The target is a polymerase nucleotidyl transferase domain-containing protein from Cyanobacteriota, and the sequence shown may be just one domain of it. Its binding site spans a helical face and nearby strand and loop residues, mixing hydrophobic side chains with acidic ones.

Target sequence: MSASARPSSYHYVVDEPLLRTITAEIQAAIPGAEVRLFGSRARGTARPDSDLDLLVTVPDAWLASHSRLEETDALGWKLAHHRLPIELLLYSASEVEHRRRGGINVIAEAFRYGRRLDPAEPLHGPG

The starting design, a helical minibinder of 64 residues: MSSLTESERIRRRVEEKARPALAIKTREEALQFFKALDARATSDAESWFLRKEQKFWRRRLLAQ

Here is the predicted structure of the unmutated complex.
């Protein structure tokens, strides 16, 4: 029915190696961050053009000394080379704990249907 | 009594406030623009929608 805009790159292949790479990049920028996949890709209902939805949980002390808006922007630019639409939510550990218990909200859903991501294993040095 | 239209009113108000960003062409200008708007935000919902506008601006710039 609808003629899609059909750019040749509308299919975003988001596999485990890519998720591990993105997680490592986020954790390199924000030591101590945890990354959790949520949204349609976590629920198994994603379309090929769906956003990659990530909850980035940072230590409380880190957000006390950094701007949420500046750091979310910086991560967005750092990850831009992957050429996929990434939605980043950046919250402190305390904010996540409170919202996680709050019933109906995006963070509570991220813990119900989402999963924590692990970074790629270091390739440097003999293991 | 909460209303679903309250969130939509905030969203539209943020979209209106963010419209000048369509003319912004650099990352540094856009960051300062959105920081100034966020400093005047009066609710978590307003800040949430500002972050989405910032993301849309970045994606638009990268699509050029």
């Amino acid at each position: 029915m609808s003629a899609s805009a059909r750019p040749s790159s509308y299919h975003y292949v988001v596999d485990e190696p890519l998720l591990r790479t993105i997680t490592a990049e986020i954790q390199a920028a924000i030591p101590g961050a945890e990354v959790r996949l949520f949204g349609s890709r976590a629920r198994g209902t994603a379309r090929p053009d769906s956003d990659l939805d990530l909850l980035v949980t940072v230590p409380d002390a880190w957000l006390a000394s950094h701007s949420r808006l500046e750091e979310t922007d910086a991560l967005g630019w750092k990850l831009a080379h992957h050429r996929l639409p990434i939605e980043l939510l950046l919250y402190s550990a305390s904010e996540v704990e409170h919202r996680r218990r709050g019933g109906i909200n995006v963070i509570a859903e991220a813990f119900r249907y989402g999963r924590r991501l692990d970074p790629a294993e270091p390739l440097h040095g003999p293991g | 009594m909460s209303s679903l239209t309250e969130s939509e009113r905030i969203r539209r108000r943020v979209e209106e406030k963010a419209r000048p960003a369509l003319a912004i062409k650099t990352r540094e200008e856009a960051l300062q623009f959105f920081k100034a708007l966020d400093a005047r935000a009066t609710s978590d919902a307003e800040s949430w929608f500002l972050r989405k506008e910032q993301k849309f601006w970045r994606r638009r710039l990268l699509a050029q």

All structures and binding effects described here are computed predictions, and none has been measured. Each design makes one replacement in the template, meaning the best binder so far, and is compared with it.

## Design 1: Leu62Gly

Leu62, in the binder's third helix, rests against the target's Trp77. Given Leu62Gly, predicted binding to the target drops. The variant cannot be placed with confidence, so its contacts are unknown. Glycine has no side chain to cover the tryptophan ring and tends to loosen helices, and either effect could explain the loss.

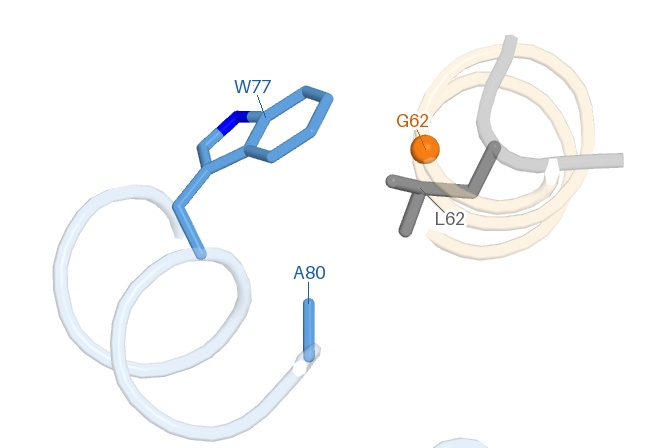
Leu62Gly, with the old side chain in gray, the new residue in orange, and the target's Trp77 and Ala80 in blue. The close-ups each come from a single predicted structure, whose polar contacts are dashed; the text follows the consensus of the predictions, so the two can differ.

## Design 2: Trp48Phe

Earlier in the third helix, the binder's Trp48 lies against Leu89, on a target strand. The predicted effect of Trp48Phe on affinity is strongly beneficial. Phe48 only grazes Leu89, while the binder's Arg59 gains a contact with the target's Pro85. The smaller ring may let the whole helix settle better, since its own contact hardly explains the gain. Phe48 is carried forward in the template.

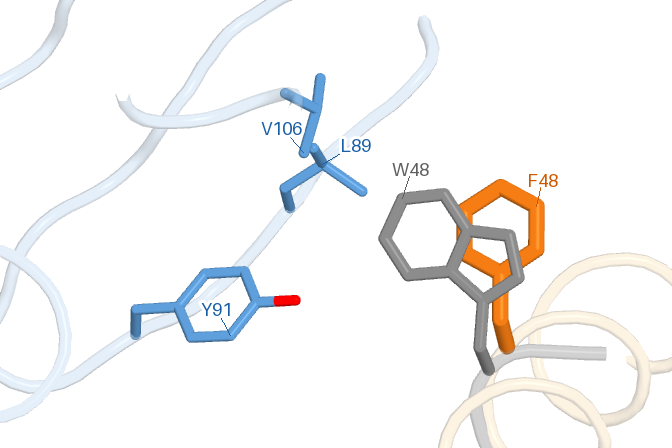
Trp48Phe beside the target's Leu89, Tyr91 and Val106.

## Design 3: Gln54Tyr

Gln54, midway along the binder's third helix, touches the target's Leu69 and Asp73. In modelled binding, the Gln54Tyr variant underperforms the template by a wide margin. No reliable bound arrangement emerges. A rigid aromatic ring is probably too bulky for a space that accommodates a slim, flexible amide.

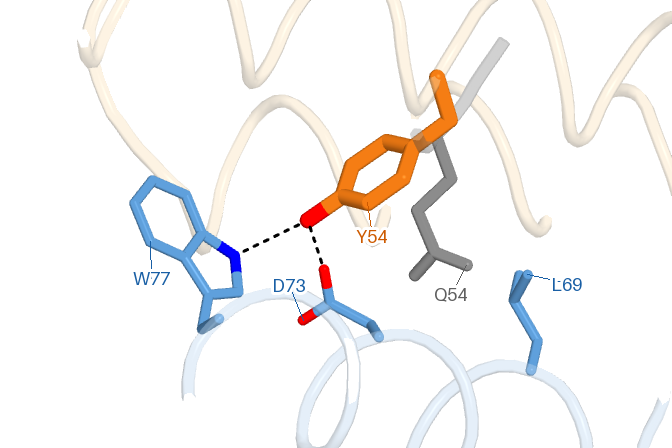
Gln54Tyr with the target's Leu69, Asp73 and Trp77.

## Design 4: Arg58Val

One turn further on, the binder's Arg58 forms a salt bridge with the target's Asp73 and lies across Gly76 and Trp77. The Arg58Val variant is predicted to bind far less tightly than the template. Its position on the target is uncertain. Arginine offers both a long packing surface and a charged tip, and short, uncharged valine likely supplies neither interaction.

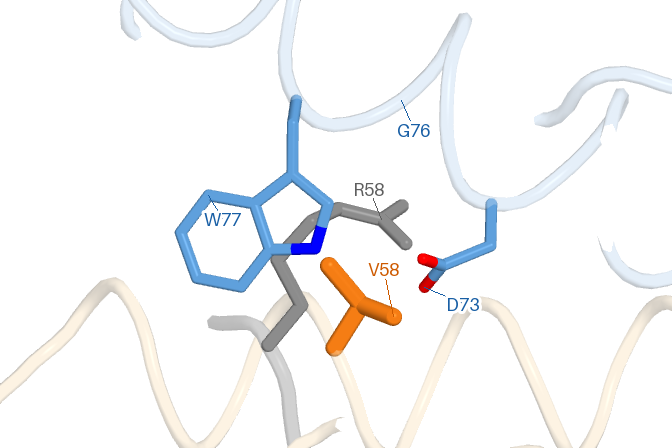
Arg58Val facing the target's Asp73, Gly76 and Trp77.

## Design 5: Leu62Trp

In the current template, Leu62 contacts both Trp77 and Ala80 of the target. With Leu62Trp, computed binding falls sharply, and no trustworthy complex is found. The large indole may crowd this spot. Taken with the glycine variant, this suggests a preference for a medium-sized hydrophobic side chain.

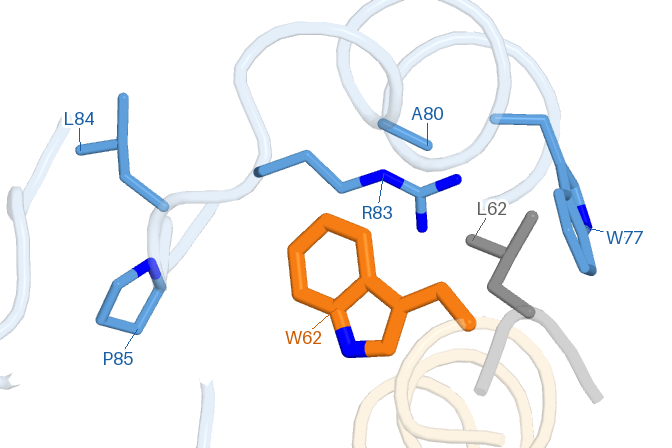
Leu62Trp among the target's Trp77, Ala80, Arg83, Leu84 and Pro85.

## Design 6: Lys35His

Lys35, in the binder's second helix, makes a salt bridge with the target's Glu70. The expected effect of Lys35His on affinity is severely detrimental. The bound geometry is unresolved. Histidine is shorter than lysine and mostly uncharged at neutral pH, so loss of the ion pair is a plausible cause.

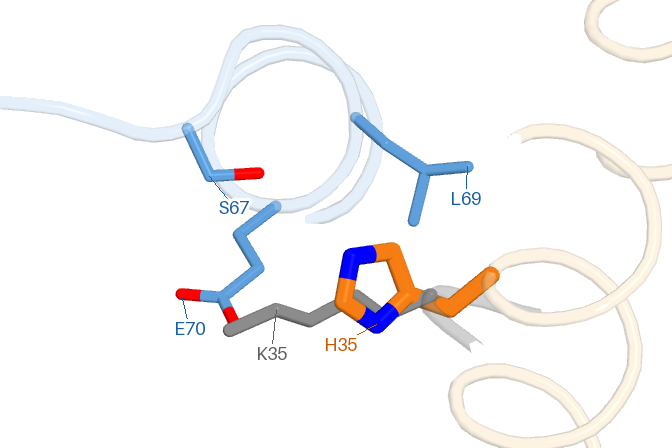
Lys35His near the target's Ser67, Leu69 and Glu70.

## Design 7: Phe48Tyr

Phe48Tyr adds a hydroxyl to the binder ring that brushes the target's Leu89. The variant underperforms the template in predicted binding. Tyr48 makes only glancing contacts with the target's Glu87 and Leu89, so its hydroxyl may give up water without gaining a good partner. Of the three aromatic residues compared here, the smallest and least polar fares best, and Phe48 stays.

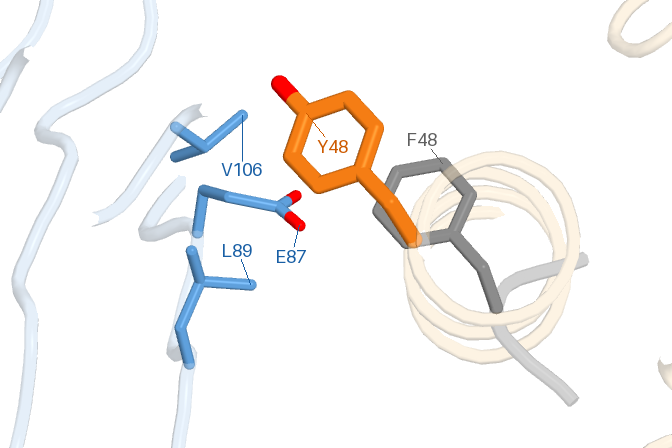
Phe48Tyr with the target's Glu87, Leu89 and Val106.

## Design 8: Phe34Trp

Phe34, in the binder's second helix, sits against the target's Leu69. The Phe34Trp variant is modelled to bind much more weakly than the template. Trp34 keeps only a faint contact with Leu69, and the target's Asp73 loses both its contact with the binder's Gln54 and its salt bridge to Arg58. The larger ring seems to disturb the seating of the neighbouring helix, which illustrates how a replacement can act beyond its own contacts.

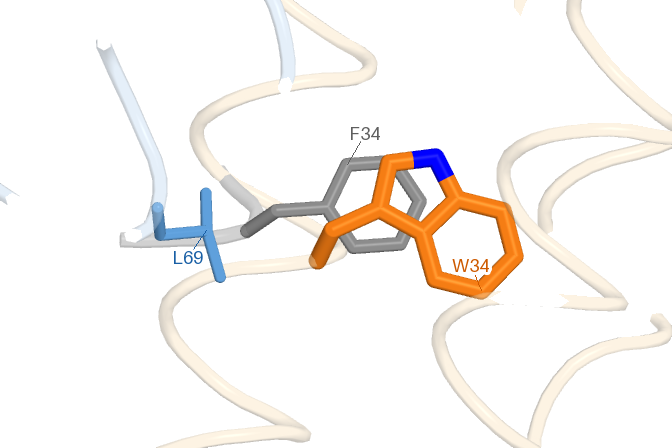
Phe34Trp next to the target's Leu69.

## Design 9: Leu31Pro

Also in the second helix, the binder's Leu31 leans on the target's Glu70. Given Leu31Pro, predicted binding drops steeply, and the binder has no dependable placement. Proline lacks the backbone amide hydrogen that a helix uses for hydrogen bonding, so it probably distorts this part of the binding face.

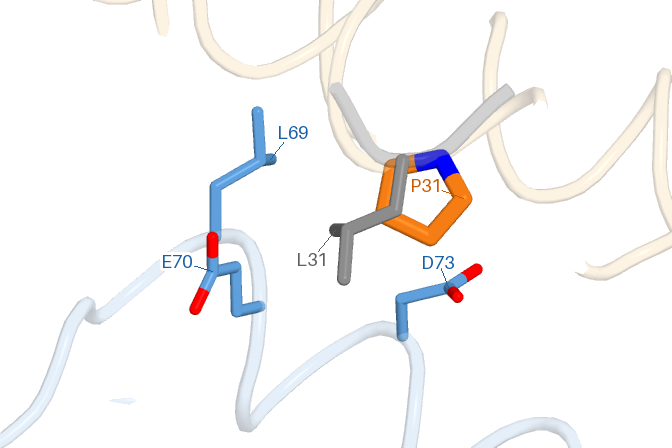
Leu31Pro opposite the target's Leu69, Glu70 and Asp73.

## Design 10: Gln54Arg

Gln54Arg puts a positive charge where the binder's glutamine meets the target's Leu69 and Asp73. The computed effect on affinity is detrimental. Arg54 retains Leu69 but loses Asp73, despite the complementary charge. Elsewhere, the binder's Arg27 gains a salt bridge to Asp73, and its Arg51 reaches the target's Leu89 and is no longer close to the like-charged Arg68.

These apparent gains do not make up the difference. Since tyrosine also fares worse than glutamine, position 54 may have little room for a larger residue.

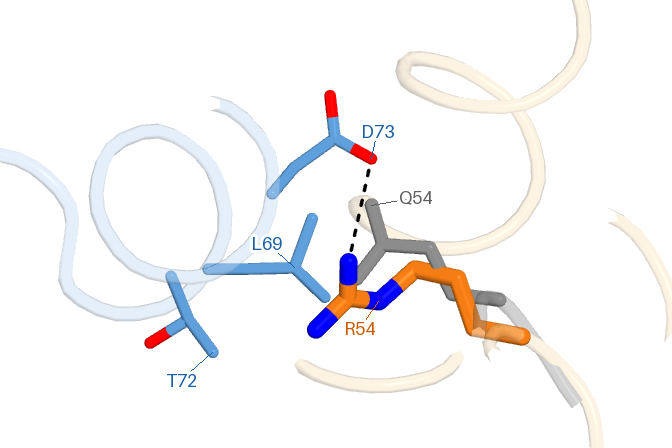
Gln54Arg with the target's Leu69, Thr72 and Asp73.

## Design 11: Arg59Asn

From the binder's third helix, Arg59 reaches two target loop residues, pairing with Asp51 and lying against Pro85. The Arg59Asn variant trails the template in predicted binding. Asn59 holds no consistent contact with the target, presumably because it is too short to span the gap and has no charge to attract the aspartate.

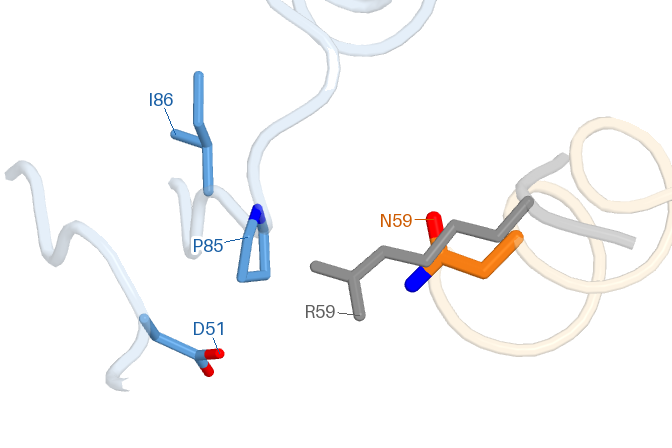
Arg59Asn with the target's Asp51, Pro85 and Ile86.

## Design 12: Arg27Tyr

Arg27, in the binder's second helix, lies against the target's Trp77. The Arg27Tyr variant is expected to bind far less tightly than the template. Its docking is too uncertain to read contacts from. Although an aromatic ring seems a natural partner for tryptophan, the site may favor arginine's positive charge, which can interact with the indole face and nearby acidic groups.

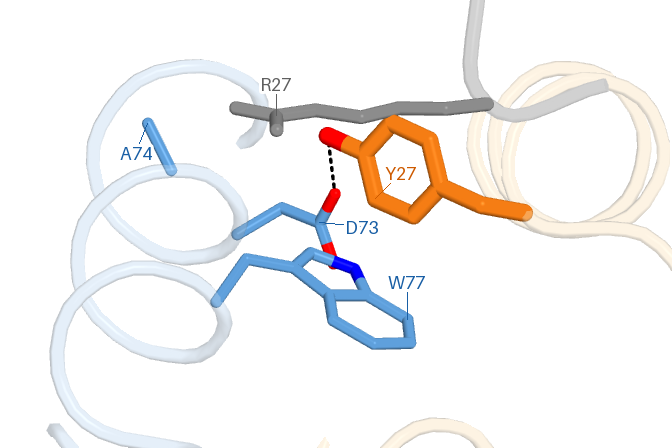
Arg27Tyr beside the target's Asp73, Ala74 and Trp77.

## Design 13: Arg27Met

Arg27Met exchanges the same arginine, on the target's Trp77, for a flexible, uncharged chain. With this replacement, modelled binding falls a long way, and again no convincing complex appears. Neither an aromatic ring nor a flexible hydrophobic chain substitutes for arginine, which strengthens the inference that its charged guanidinium group matters.

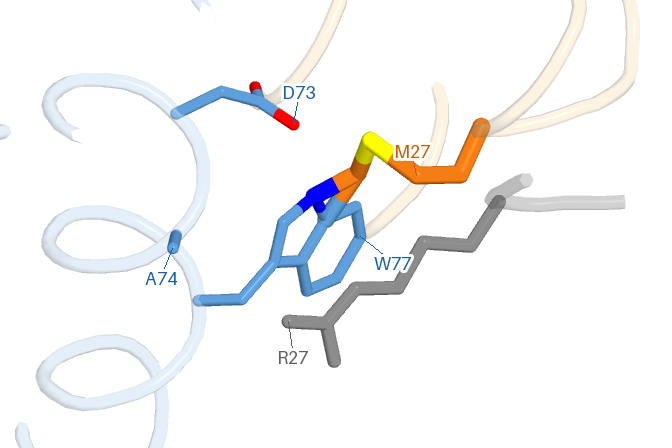
Arg27Met beside the target's Asp73, Ala74 and Trp77.

## Design 14: Lys55Asn

Lys55, in the binder's third helix, forms salt bridges with the target's Asp51 and Glu87. The predicted effect of Lys55Asn on affinity is unfavorable. Asn55 hydrogen-bonds to Glu87, but the ion pairs are gone and the binder shifts. Its Gln54 and Arg58 lose their hold on the target's Asp73, while its Arg27 pairs with that aspartate and its Lys35 meets the target's Leu69. Lysine's reach and charge therefore appear to help keep the interface aligned.

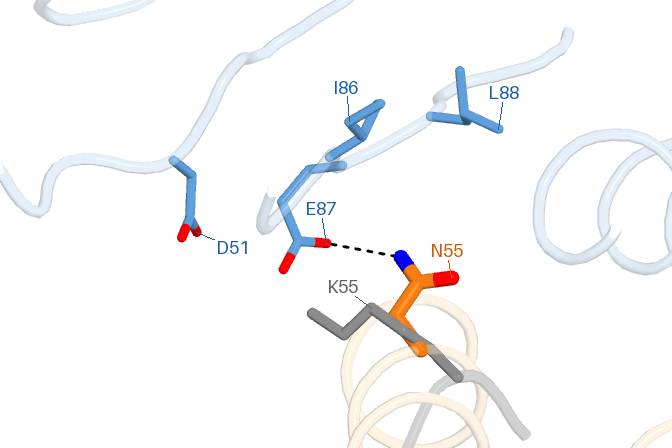
Lys55Asn near the target's Asp51, Ile86, Glu87 and Leu88.

## Design 15: Leu61Met

Leu61, late in the binder's third helix, is another residue in contact with the target's Trp77. The Leu61Met variant outperforms the template in computed binding. Met61 only skims Trp77, so the contacts do not explain the gain. An unbranched chain might fit more easily among the residues surrounding that ring. Met61 joins Phe48 in the template.

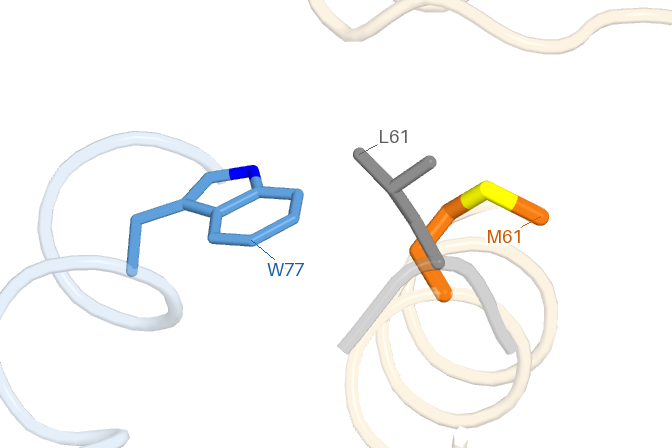
Leu61Met next to the target's Trp77.

## Design 16: Leu31Arg

The binder's Leu31 presents a hydrophobic side chain to the target's acidic Glu70. The Leu31Arg variant is predicted to bind more tightly than the template. Arg31 forms a salt bridge with Glu70. Further away, the binder's Arg59 gains a hydrogen bond to the backbone of the target's Ile86, while the binder's Asp44 loses its salt bridge with the target's Arg99.

The likely advantage is that arginine complements the glutamate and, unlike proline, suits a helix. Arg31 is carried forward.

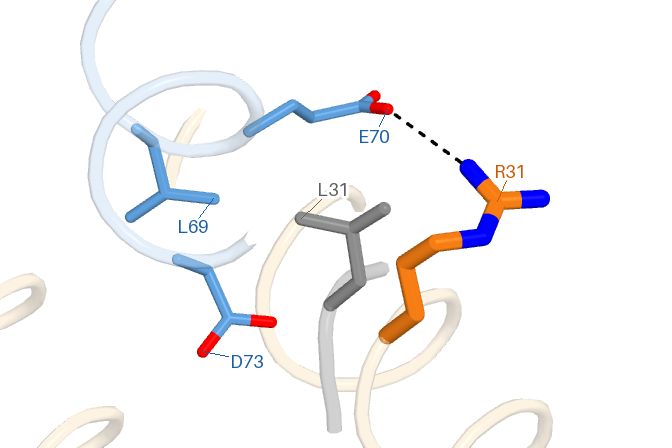
Leu31Arg opposite the target's Leu69, Glu70 and Asp73.

## Design 17: Leu22Gly

Leu22, in the binder's first helix, has no lasting contact with the target. Given Leu22Gly, predicted binding stays about level. Gly22 likewise stays out of the interface, which probably explains why glycine is tolerated better here than at position 62. The template keeps Leu22.

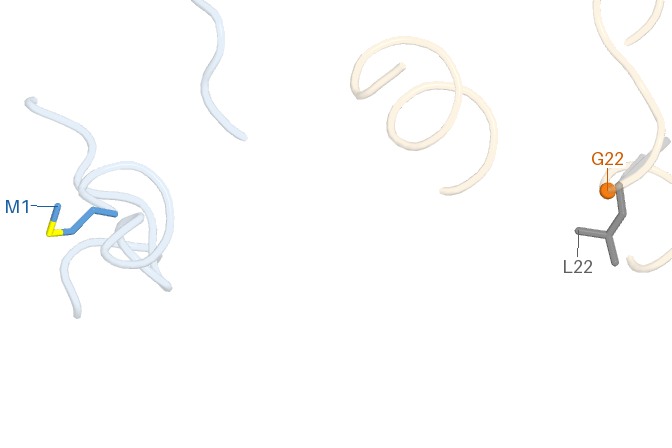
Leu22Gly, shown with the target's Met1.

## What the target wants from a binder

The best binder overall is design 16, which combines Leu31Arg, Trp48Phe and Leu61Met. Its predicted binding is far better than that of the starting design, and its interface is modelled with confidence.

Final sequence: MSSLTESERIRRRVEEKARPALAIKTREEARQFFKALDARATSDAESFFLRKEQKFWRRRMLAQ

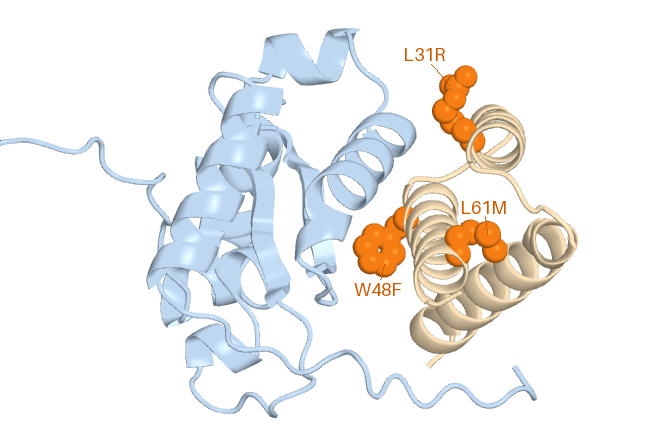
The whole final complex, with the target in pale blue, the binder in pale orange, and the side chains that differ from the start as orange spheres.

The predictions favor long, positively charged side chains facing the target's acidic residues. The binder's Arg31 and Lys35 pair with the target's Glu70, Arg58 with Asp73, Lys52 and Lys55 with Glu87, and Arg59 with Asp51. Arg59 also engages the target's Pro85 and the backbone of Ile86. Placement matters as well as charge, since arginine at binder position 54 lowers predicted binding.

The target's Trp77 and Leu69 are the main centres of packing. The binder surrounds Trp77 with Arg27, Trp57, Arg58 and Leu62, and meets Leu69 with Asp38, Arg51 and Gln54. Binder positions 38, 51, 52 and 57 are never varied, so their preferences remain open. Among the residues compared, the predictions favor arginine at 27, phenylalanine at 34 and 48, glutamine at 54, methionine at 61 and leucine at 62.

They disfavor shorter, neutral side chains at binder positions 27, 35, 55, 58 and 59, and extra bulk at 34, 48, 54 and 62. They also argue against residues that weaken a helix where it meets the target, such as proline at 31 or glycine at 62.